The target is a helix-turn-helix domain protein.

Target sequence: MPTPKKRRQPPIQTLPDWVLGRSDLTYSSRILLYFVLYNVNLRRRVTLTRLQDASGLAYETLRRALKALKLAGIINQELLGKTRYDGYAYVLNTECLKELGAPHVDSFFRGYKNV

Starting binder sequence: MSEKDLQKIRAYKQDATEHFNYAMGKELAKAAKAQLRKDYKALIVWINAMLGSDSSNGAAVADEVENRVDNLKLKIQRATEEYEEAQAQ

Folding the sequences together gives this model.
């Protein structure tokens, strides 16, 4: 007896997959944002050195991509320590991501410090 | 080179010095501090040479100074992260 063909629902798009599919972002910006999520998933502060190590992008490319993402309101920065000399971490603007239609934002960031 | 470009270069130099001095007061690996001192000294020598040069493109020189100062800041941040990771083990 042939079983009825099960109706396939569209796959649930993961947040990193959604980021890589953003045609409104440059390729460097998509890669950089993907690696921001990578560090969040590892429960690590997202620093410029960690983004450079993970992405393999040259510093100048990282600077331009970070500037573009900051201008778009997708990322912000915060002090890692007490002073600007301690450096910065990059944080995702989760409300901006939700407004853009990003899936699973709240569940992806569950347990990560709100920074 | 214009006075505006020279002032930018001097500001970048001061910023490098401030970040370096702050880093030397932190707990970092002895070898990392030694390497940062070498990098900082080489950077300052190079910046001083640029300040004394007769460059026709001061904006490009200022941009390269900013780039190299930012690279020093990255080296400082990397040394800091490596030290913190080693202490957490």
């Amino acid at each position: 007896m042939p079983t009825p063909k099960k109706r396939r629902q569209p796959p649930i798009q993961t947040l990193p997959d959604w980021v890589l599919g953003r045609s409104d972002l440059t390729y460097s910006s998509r890669i950089l944002l993907y690696f921001v999520l990578y560090n969040v998933n590892l429960r690590r502060r997202v620093t410029l050195t960690r983004l450079q190590d993970a992405s393999g992008l040259a510093y100048e490319t990282l600077r331009r991509a970070l500037k573009a993402l900051k201008l778009a309101g997708i990322i912000n920065q915060e002090l890692l320590g007490k002073t600007r000399y301690d450096g910065y971490a990059y944080v995702l603007n989760t409300e901006c991501l939700k407004e853009l239609g990003a899936p699973h934002v709240d569940s992806f960031f569950r347990g990560y410090k709100n920074v | 080179m214009s006075e505006k470009d020279l002032q930018k270069i001097r500001a970048y130099k001061q910023d490098a010095t401030e970040h370096f001095n702050y880093a030397m007061g932190k707990e970092l690996a002895k070898a990392a501090k030694a390497q940062l001192r070498k990098d900082y000294k080489a950077l300052i020598v190079w910046i001083n040479a640029m300040l004394g040069s007769d460059s026709s493109n001061g904006a490009a020189v200022a941009d390269e100074v900013e780039n190299r100062v930012d690279n020093l800041k990255l080296k400082i941040q990397r040394a800091t992260e490596e030290y913190e990771e080693a202490q957490a083990q």

Every structure and outcome here is computational: a prediction, not an assay, decides each verdict.

## Trial 1: Position 71

The starting binder is the first reference, the design to beat. Its asparagine 71, which grazes target Tyr59 from helix 3, changes to leucine. The predicted verdict is neutral, and the reference stands. Leu71 packs against Tyr59 while binder Asp70 stops doing so, so one contact may simply replace another.

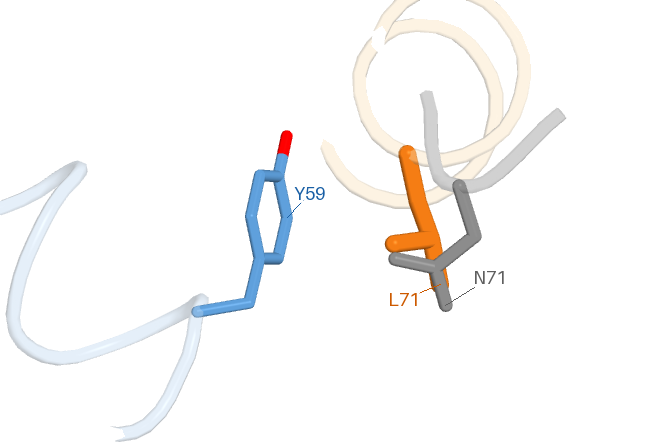
Asparagine 71 to leucine beside target Tyr59, with the old side chain gray, the new one orange and the target blue. Only one of the repeated predictions is pictured each time, with dashes for its possible hydrogen bonds; a bond that most other predictions lack is treated as absent in the text.

## Trial 2: Position 22

Binder tyrosine 22, in helix 1, changes to phenylalanine. The tyrosine rests against target Tyr85 and Asp86 and hydrogen-bonds to the latter. Predicted binding shows a loss relative to the reference. The variant cannot be placed reliably on the target. Only a hydroxyl is removed, which suggests that its hydrogen bond matters.

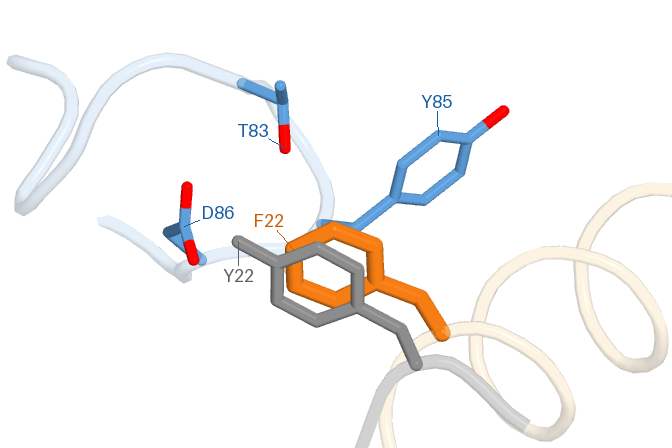
Tyrosine 22 to phenylalanine, with target Thr83, Tyr85 and Asp86.

## Trial 3: Positions 34 and 71

Alanine 34 to glutamate, at a helix 2 site without stable target contact, accompanies asparagine 71 to leucine. In the predictions, the pair appears neutral and is not kept. Binder Glu34 finds no steady partner and Leu71 only brushes target Tyr59, consistent with a little-changed interface.

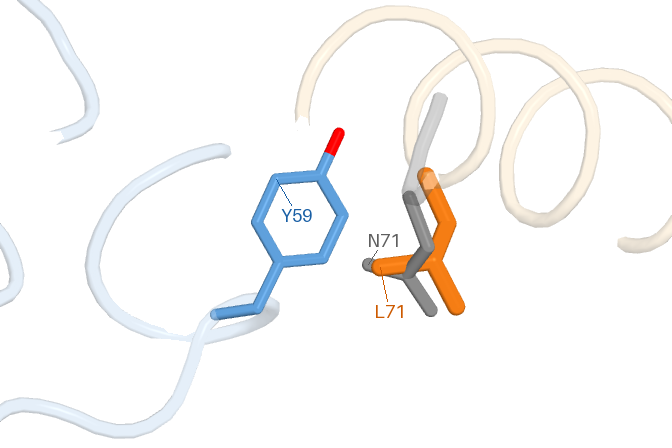
Asparagine 71 to leucine, with target Tyr59.

## Trial 4: Position 81

Binder glutamate 81, in helix 3, changes to serine. The glutamate hydrogen-bonds to target Thr47 and Thr49 and lies against Thr47. The computed verdict is a loss. Serine, probably too short to bridge the gap, makes no lasting contact, and binder Gln77 loses its packing against target Thr49.

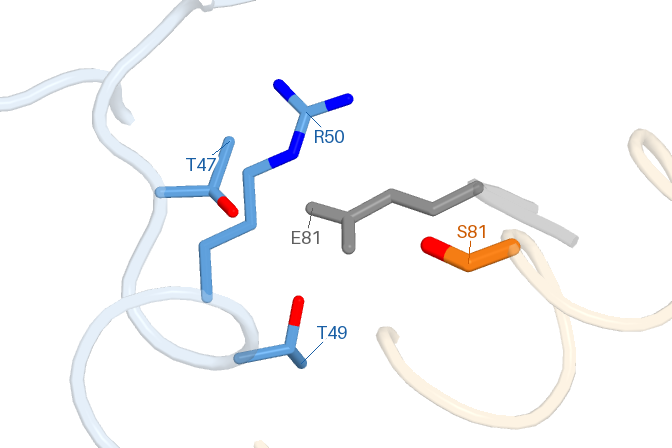
Glutamate 81 to serine, with target Thr47, Thr49 and Arg50.

## Trial 5: Positions 26 and 81

Lysine 26 to arginine alters a binder loop residue that skims target Asp86, while glutamate 81 to phenylalanine replaces the partner of the two threonines. Modelled binding falls far below the reference, and no reliable arrangement emerges. Phenylalanine cannot reproduce the glutamate's hydrogen bonds, a plausible cause, although the arginine may contribute.

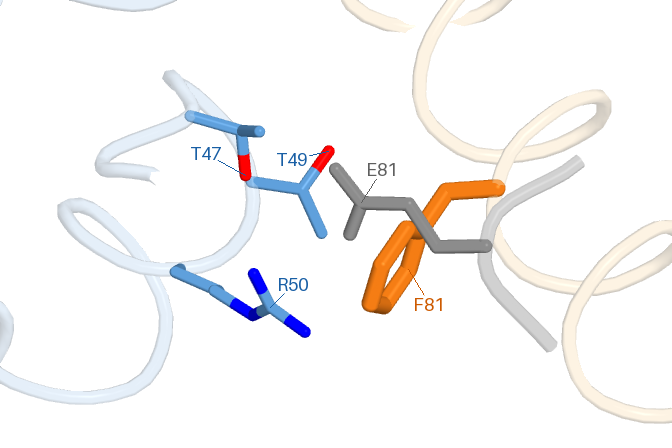
Glutamate 81 to phenylalanine, with target Thr47, Thr49 and Arg50.

## Trial 6: Positions 18 and 22

Binder glutamate 18 and tyrosine 22, both in helix 1, change to lysine. Glu18 forms a salt bridge with target Arg84 and a hydrogen bond with target Tyr85, against which both residues pack. The pair appears to compromise predicted binding severely. The binder's placement becomes uncertain, perhaps because those contacts give way to positive charges near an arginine.

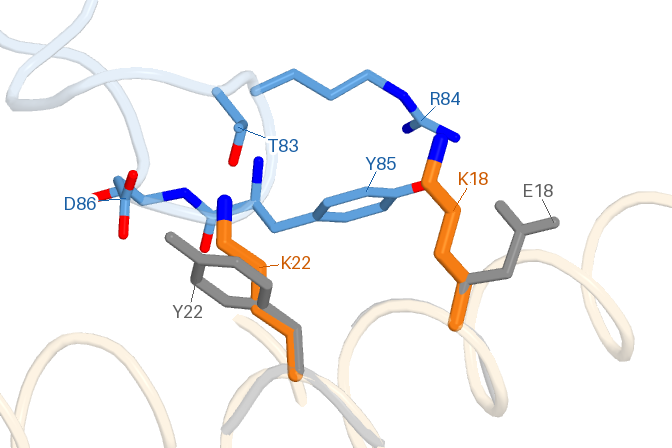
Glutamate 18 and tyrosine 22 to lysine, overlaid on the earlier pose, with target Thr83, Arg84, Tyr85 and Asp86.

## Trial 7: Positions 15 and 19

Helix 1 receives aspartate 15 to glutamate and histidine 19 to phenylalanine. The aspartate forms a salt bridge with target Arg84, and the histidine lies against target Tyr85. The verdict is a predicted gain, and this variant becomes the reference.

Glu15 keeps the bridge, Phe19 packs against both target residues, and binder Lys26 gains a salt bridge to target Asp86. Longer reach or broader packing may help, but this trial cannot separate them.

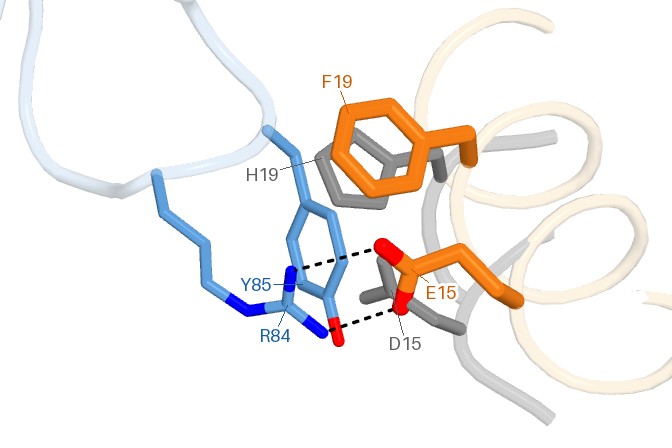
Aspartate 15 to glutamate and histidine 19 to phenylalanine, with target Arg84 and Tyr85.

## Trial 8: Positions 15 and 78

Glutamate 15 to leucine replaces a partner of target Arg84. Arginine 78 to alanine replaces a helix 3 residue that touches target Thr49, hydrogen-bonds to Gln52 and pairs with Asp53. Computed binding shows a large loss against the reference, with no dependable complex. Removing salt bridges from two helices at once is a likely cause, though each one's share is unknown.

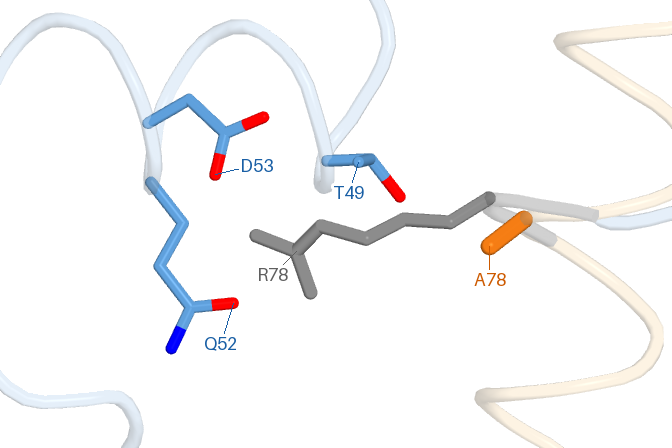
Arginine 78 to alanine, with target Thr49, Gln52 and Asp53.

## Trial 9: Positions 19 and 81

Binder phenylalanine 19, lying against target Arg84 and Tyr85, changes to tryptophan, and glutamate 81, bonded to the target threonines, changes to leucine. As modelled, the pair appears to weaken binding greatly.

Trp19 retains the packing, but binder Glu15 loses its bridge to Arg84 and binder Glu18 its hold on Tyr85. Leu81 makes no stable contact. The larger ring may displace its neighbours, while leucine offers the threonines no side-chain hydrogen bonds.

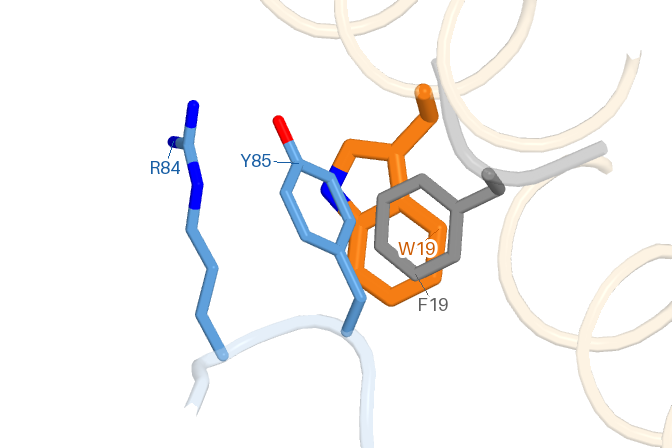
Phenylalanine 19 to tryptophan, with target Arg84 and Tyr85.

## Trial 10: Positions 19 and 22

Phenylalanine 19 to glutamine and tyrosine 22 to leucine replace two binder rings that together cover target Arg84, Tyr85 and Asp86. The predicted verdict is a large loss. The variant has no well-defined position on the target, plausibly because aromatic packing and the tyrosine's hydrogen bond disappear together.

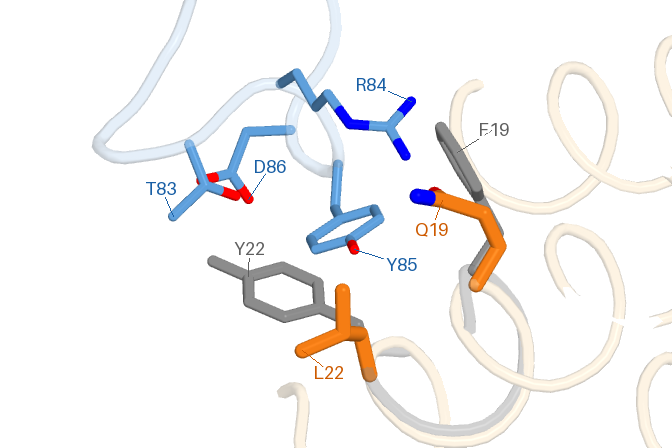
Phenylalanine 19 to glutamine and tyrosine 22 to leucine, overlaid on the earlier pose, with target Thr83, Arg84, Tyr85 and Asp86.

## Trial 11: Positions 77 and 81

Glutamine 77 to asparagine and glutamate 81 to alanine shorten two helix 3 side chains that contact target Thr49. Binding is expected to be far weaker than in the reference. The new contacts cannot be read reliably. The result fits a need for binder Glu81, although the asparagine may also cost something.

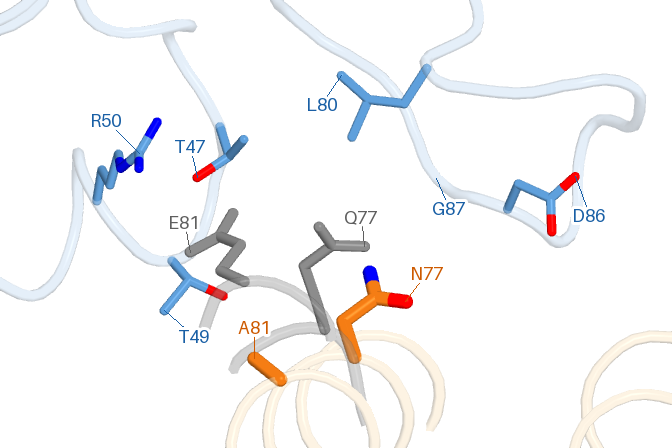
Glutamine 77 to asparagine and glutamate 81 to alanine, with target Thr47, Thr49, Arg50, Leu80, Asp86 and Gly87.

## Trial 12: Position 77

Binder glutamine 77, resting against target Thr49, changes to leucine. The substitution appears neutral for predicted binding and is not kept. Leucine lightly touches target Thr49, Tyr85, Asp86 and Gly87, and binder Asp70 loses its hydrogen bond to target Tyr59. The glutamine's amide seems dispensable in this setting.

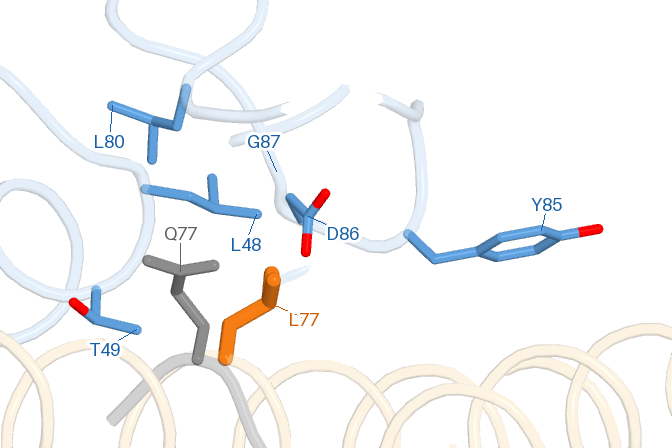
Glutamine 77 to leucine, with target Leu48, Thr49, Leu80, Tyr85, Asp86 and Gly87.

## Trial 13: Positions 19 and 84

Binder phenylalanine 19, against target Arg84 and Tyr85, returns to histidine. Binder glutamate 84, in helix 3 and without a steady target partner, changes to alanine. The computed verdict is a large gain, and both substitutions enter the reference.

His19 hydrogen-bonds to target Arg84 and packs against Tyr85, while Ala84 makes no stable contact. Helix 3 rearranges its contacts: binder Asn67 and Asp70 now pack against target Arg63, and Asn67 hydrogen-bonds to it. Asp70 leaves target Tyr59, and binder Leu74 leaves target Thr49. Either the histidine's bond or this reseating could contribute.

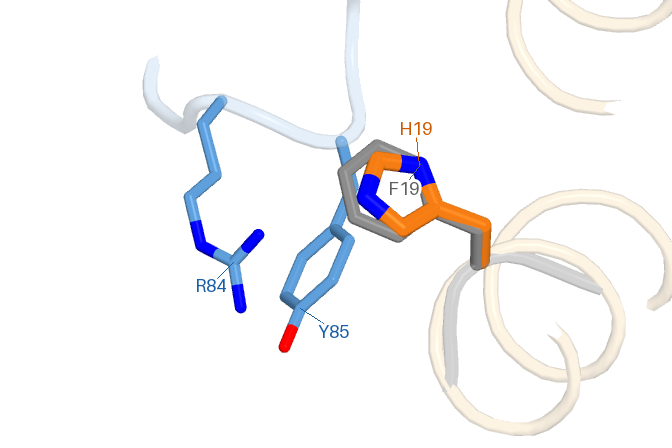
Phenylalanine 19 to histidine, with the old binder overlaid on the new pose beside target Arg84 and Tyr85.

## Trial 14: Positions 77 and 85

Helix 3 receives glutamine 77 to glutamate and glutamate 85 to tryptophan. Gln77 now lies against target Leu48 and Gly87 and hydrogen-bonds to the backbone of Tyr88, whereas binder Glu85 has no lasting contact. Predicted binding drops far below the reference, and the complex is poorly defined. A charge may be costly in the glutamine's niche, but the tryptophan could also be responsible.

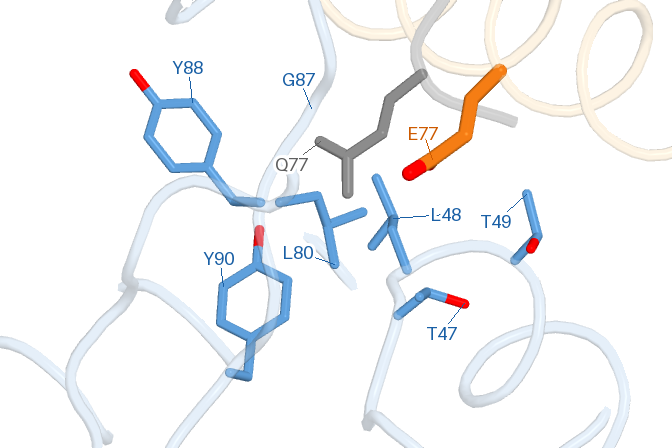
Glutamine 77 to glutamate, with target residues including Leu48, Gly87 and Tyr88.

## Trial 15: Position 15

Binder glutamate 15, paired with target Arg84, returns to aspartate. In the predictions this appears neutral, so Glu15 stays. The salt bridge survives, although binder His19 loses its hydrogen bond to Arg84 and binder Lys73 brings a like charge near that arginine.

This variant differs from the start only by Ala84, yet matches a much improved reference. That points to glutamate 84 to alanine as a real contributor, for reasons direct contacts do not explain.

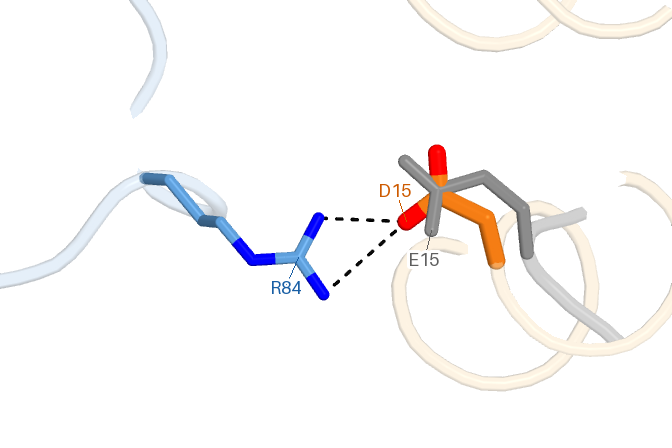
Glutamate 15 to aspartate, with target Arg84.

## Trial 16: Position 26

Lysine 26 to threonine replaces the binder loop residue that forms a salt bridge with target Asp86. The predicted verdict is neutral, and lysine stays. Threonine makes no steady contact, suggesting that the bridge adds little.

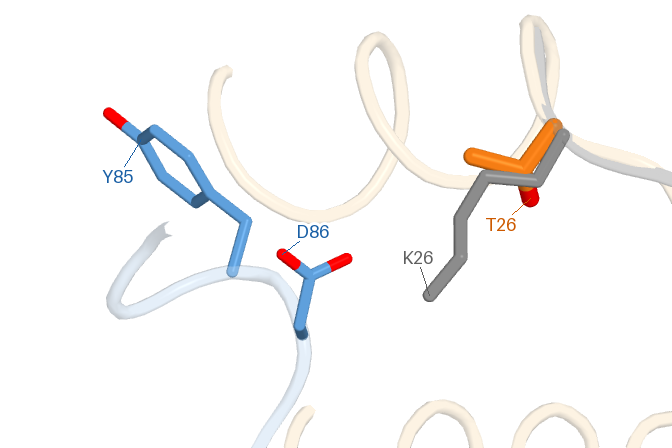
Lysine 26 to threonine, with target Tyr85 and Asp86.

## Trial 17: Position 71

Binder asparagine 71, now packed against target Tyr59 and Glu60, changes to leucine. Modelled binding shows a gain over the reference, and the substitution is kept.

Leu71 packs against target Tyr59 and Arg63. Binder Asp70 gains a salt bridge to Arg63, while binder His19 loses its hydrogen bond to target Arg84. The same substitution is neutral in trial 1, so the reseated helix probably gives leucine a better nonpolar surface, formed by the tyrosine ring and the arginine's carbon chain.

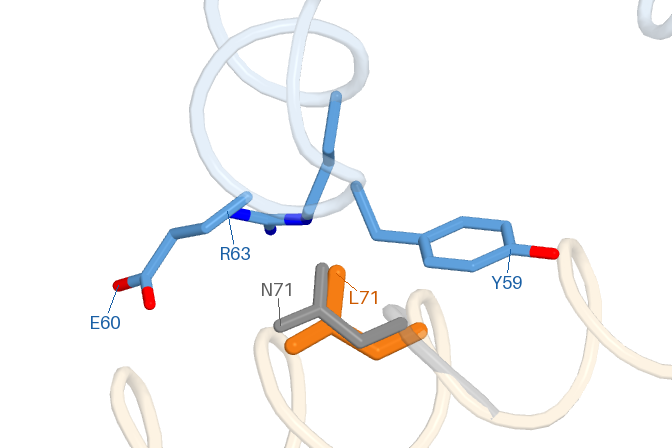
Asparagine 71 to leucine, with target Tyr59, Glu60 and Arg63.

## What the predictions favor

The best design is that of trial 17, predicted to bind far better than the start. It carries aspartate 15 to glutamate, asparagine 71 to leucine and glutamate 84 to alanine.

Final binder sequence: MSEKDLQKIRAYKQEATEHFNYAMGKELAKAAKAQLRKDYKALIVWINAMLGSDSSNGAAVADEVENRVDLLKLKIQRATEEYAEAQAQ

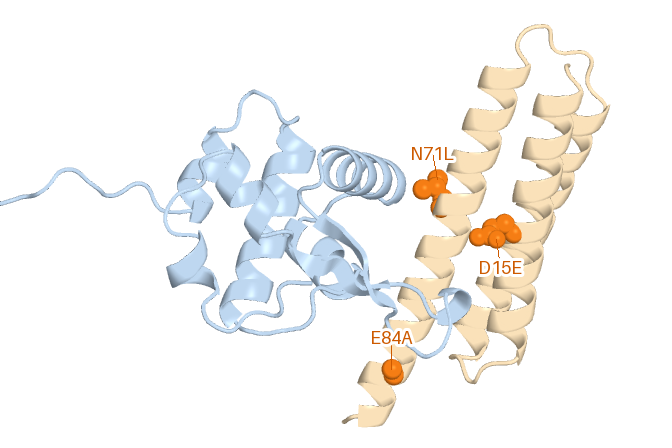
The final complex, with the target pale blue, the binder pale orange and side chains that differ from the start as orange spheres.

On binder helix 1, the predictions favor acids at 15 and 18 facing target Arg84, with either aspartate or glutamate serving at 15. They also favor a modest ring such as histidine at 19 against target Tyr85, and tyrosine at 22 to hydrogen-bond with target Asp86.

On helix 3, the favored design sets Asn67 and Asp70 against target Arg63 and, once the helix is reseated, leucines at 71 and 74 against target Tyr59 and Arg63. Binder Gln77 meets the backbone of target Tyr88, Arg78 pairs with target Asp53, and Glu81 hydrogen-bonds around target Leu48 and Thr49. Alanine is preferred to glutamate at binder position 84, despite making no steady contact.

The predictions argue most consistently against replacing binder Tyr22 or Glu81, since every variant lacking either fares worse. On the weaker evidence of paired substitutions, they also discourage lysine at 18, tryptophan at 19, glutamate at 77 together with tryptophan at 85, and removing the salt bridges at 15 and 78 together.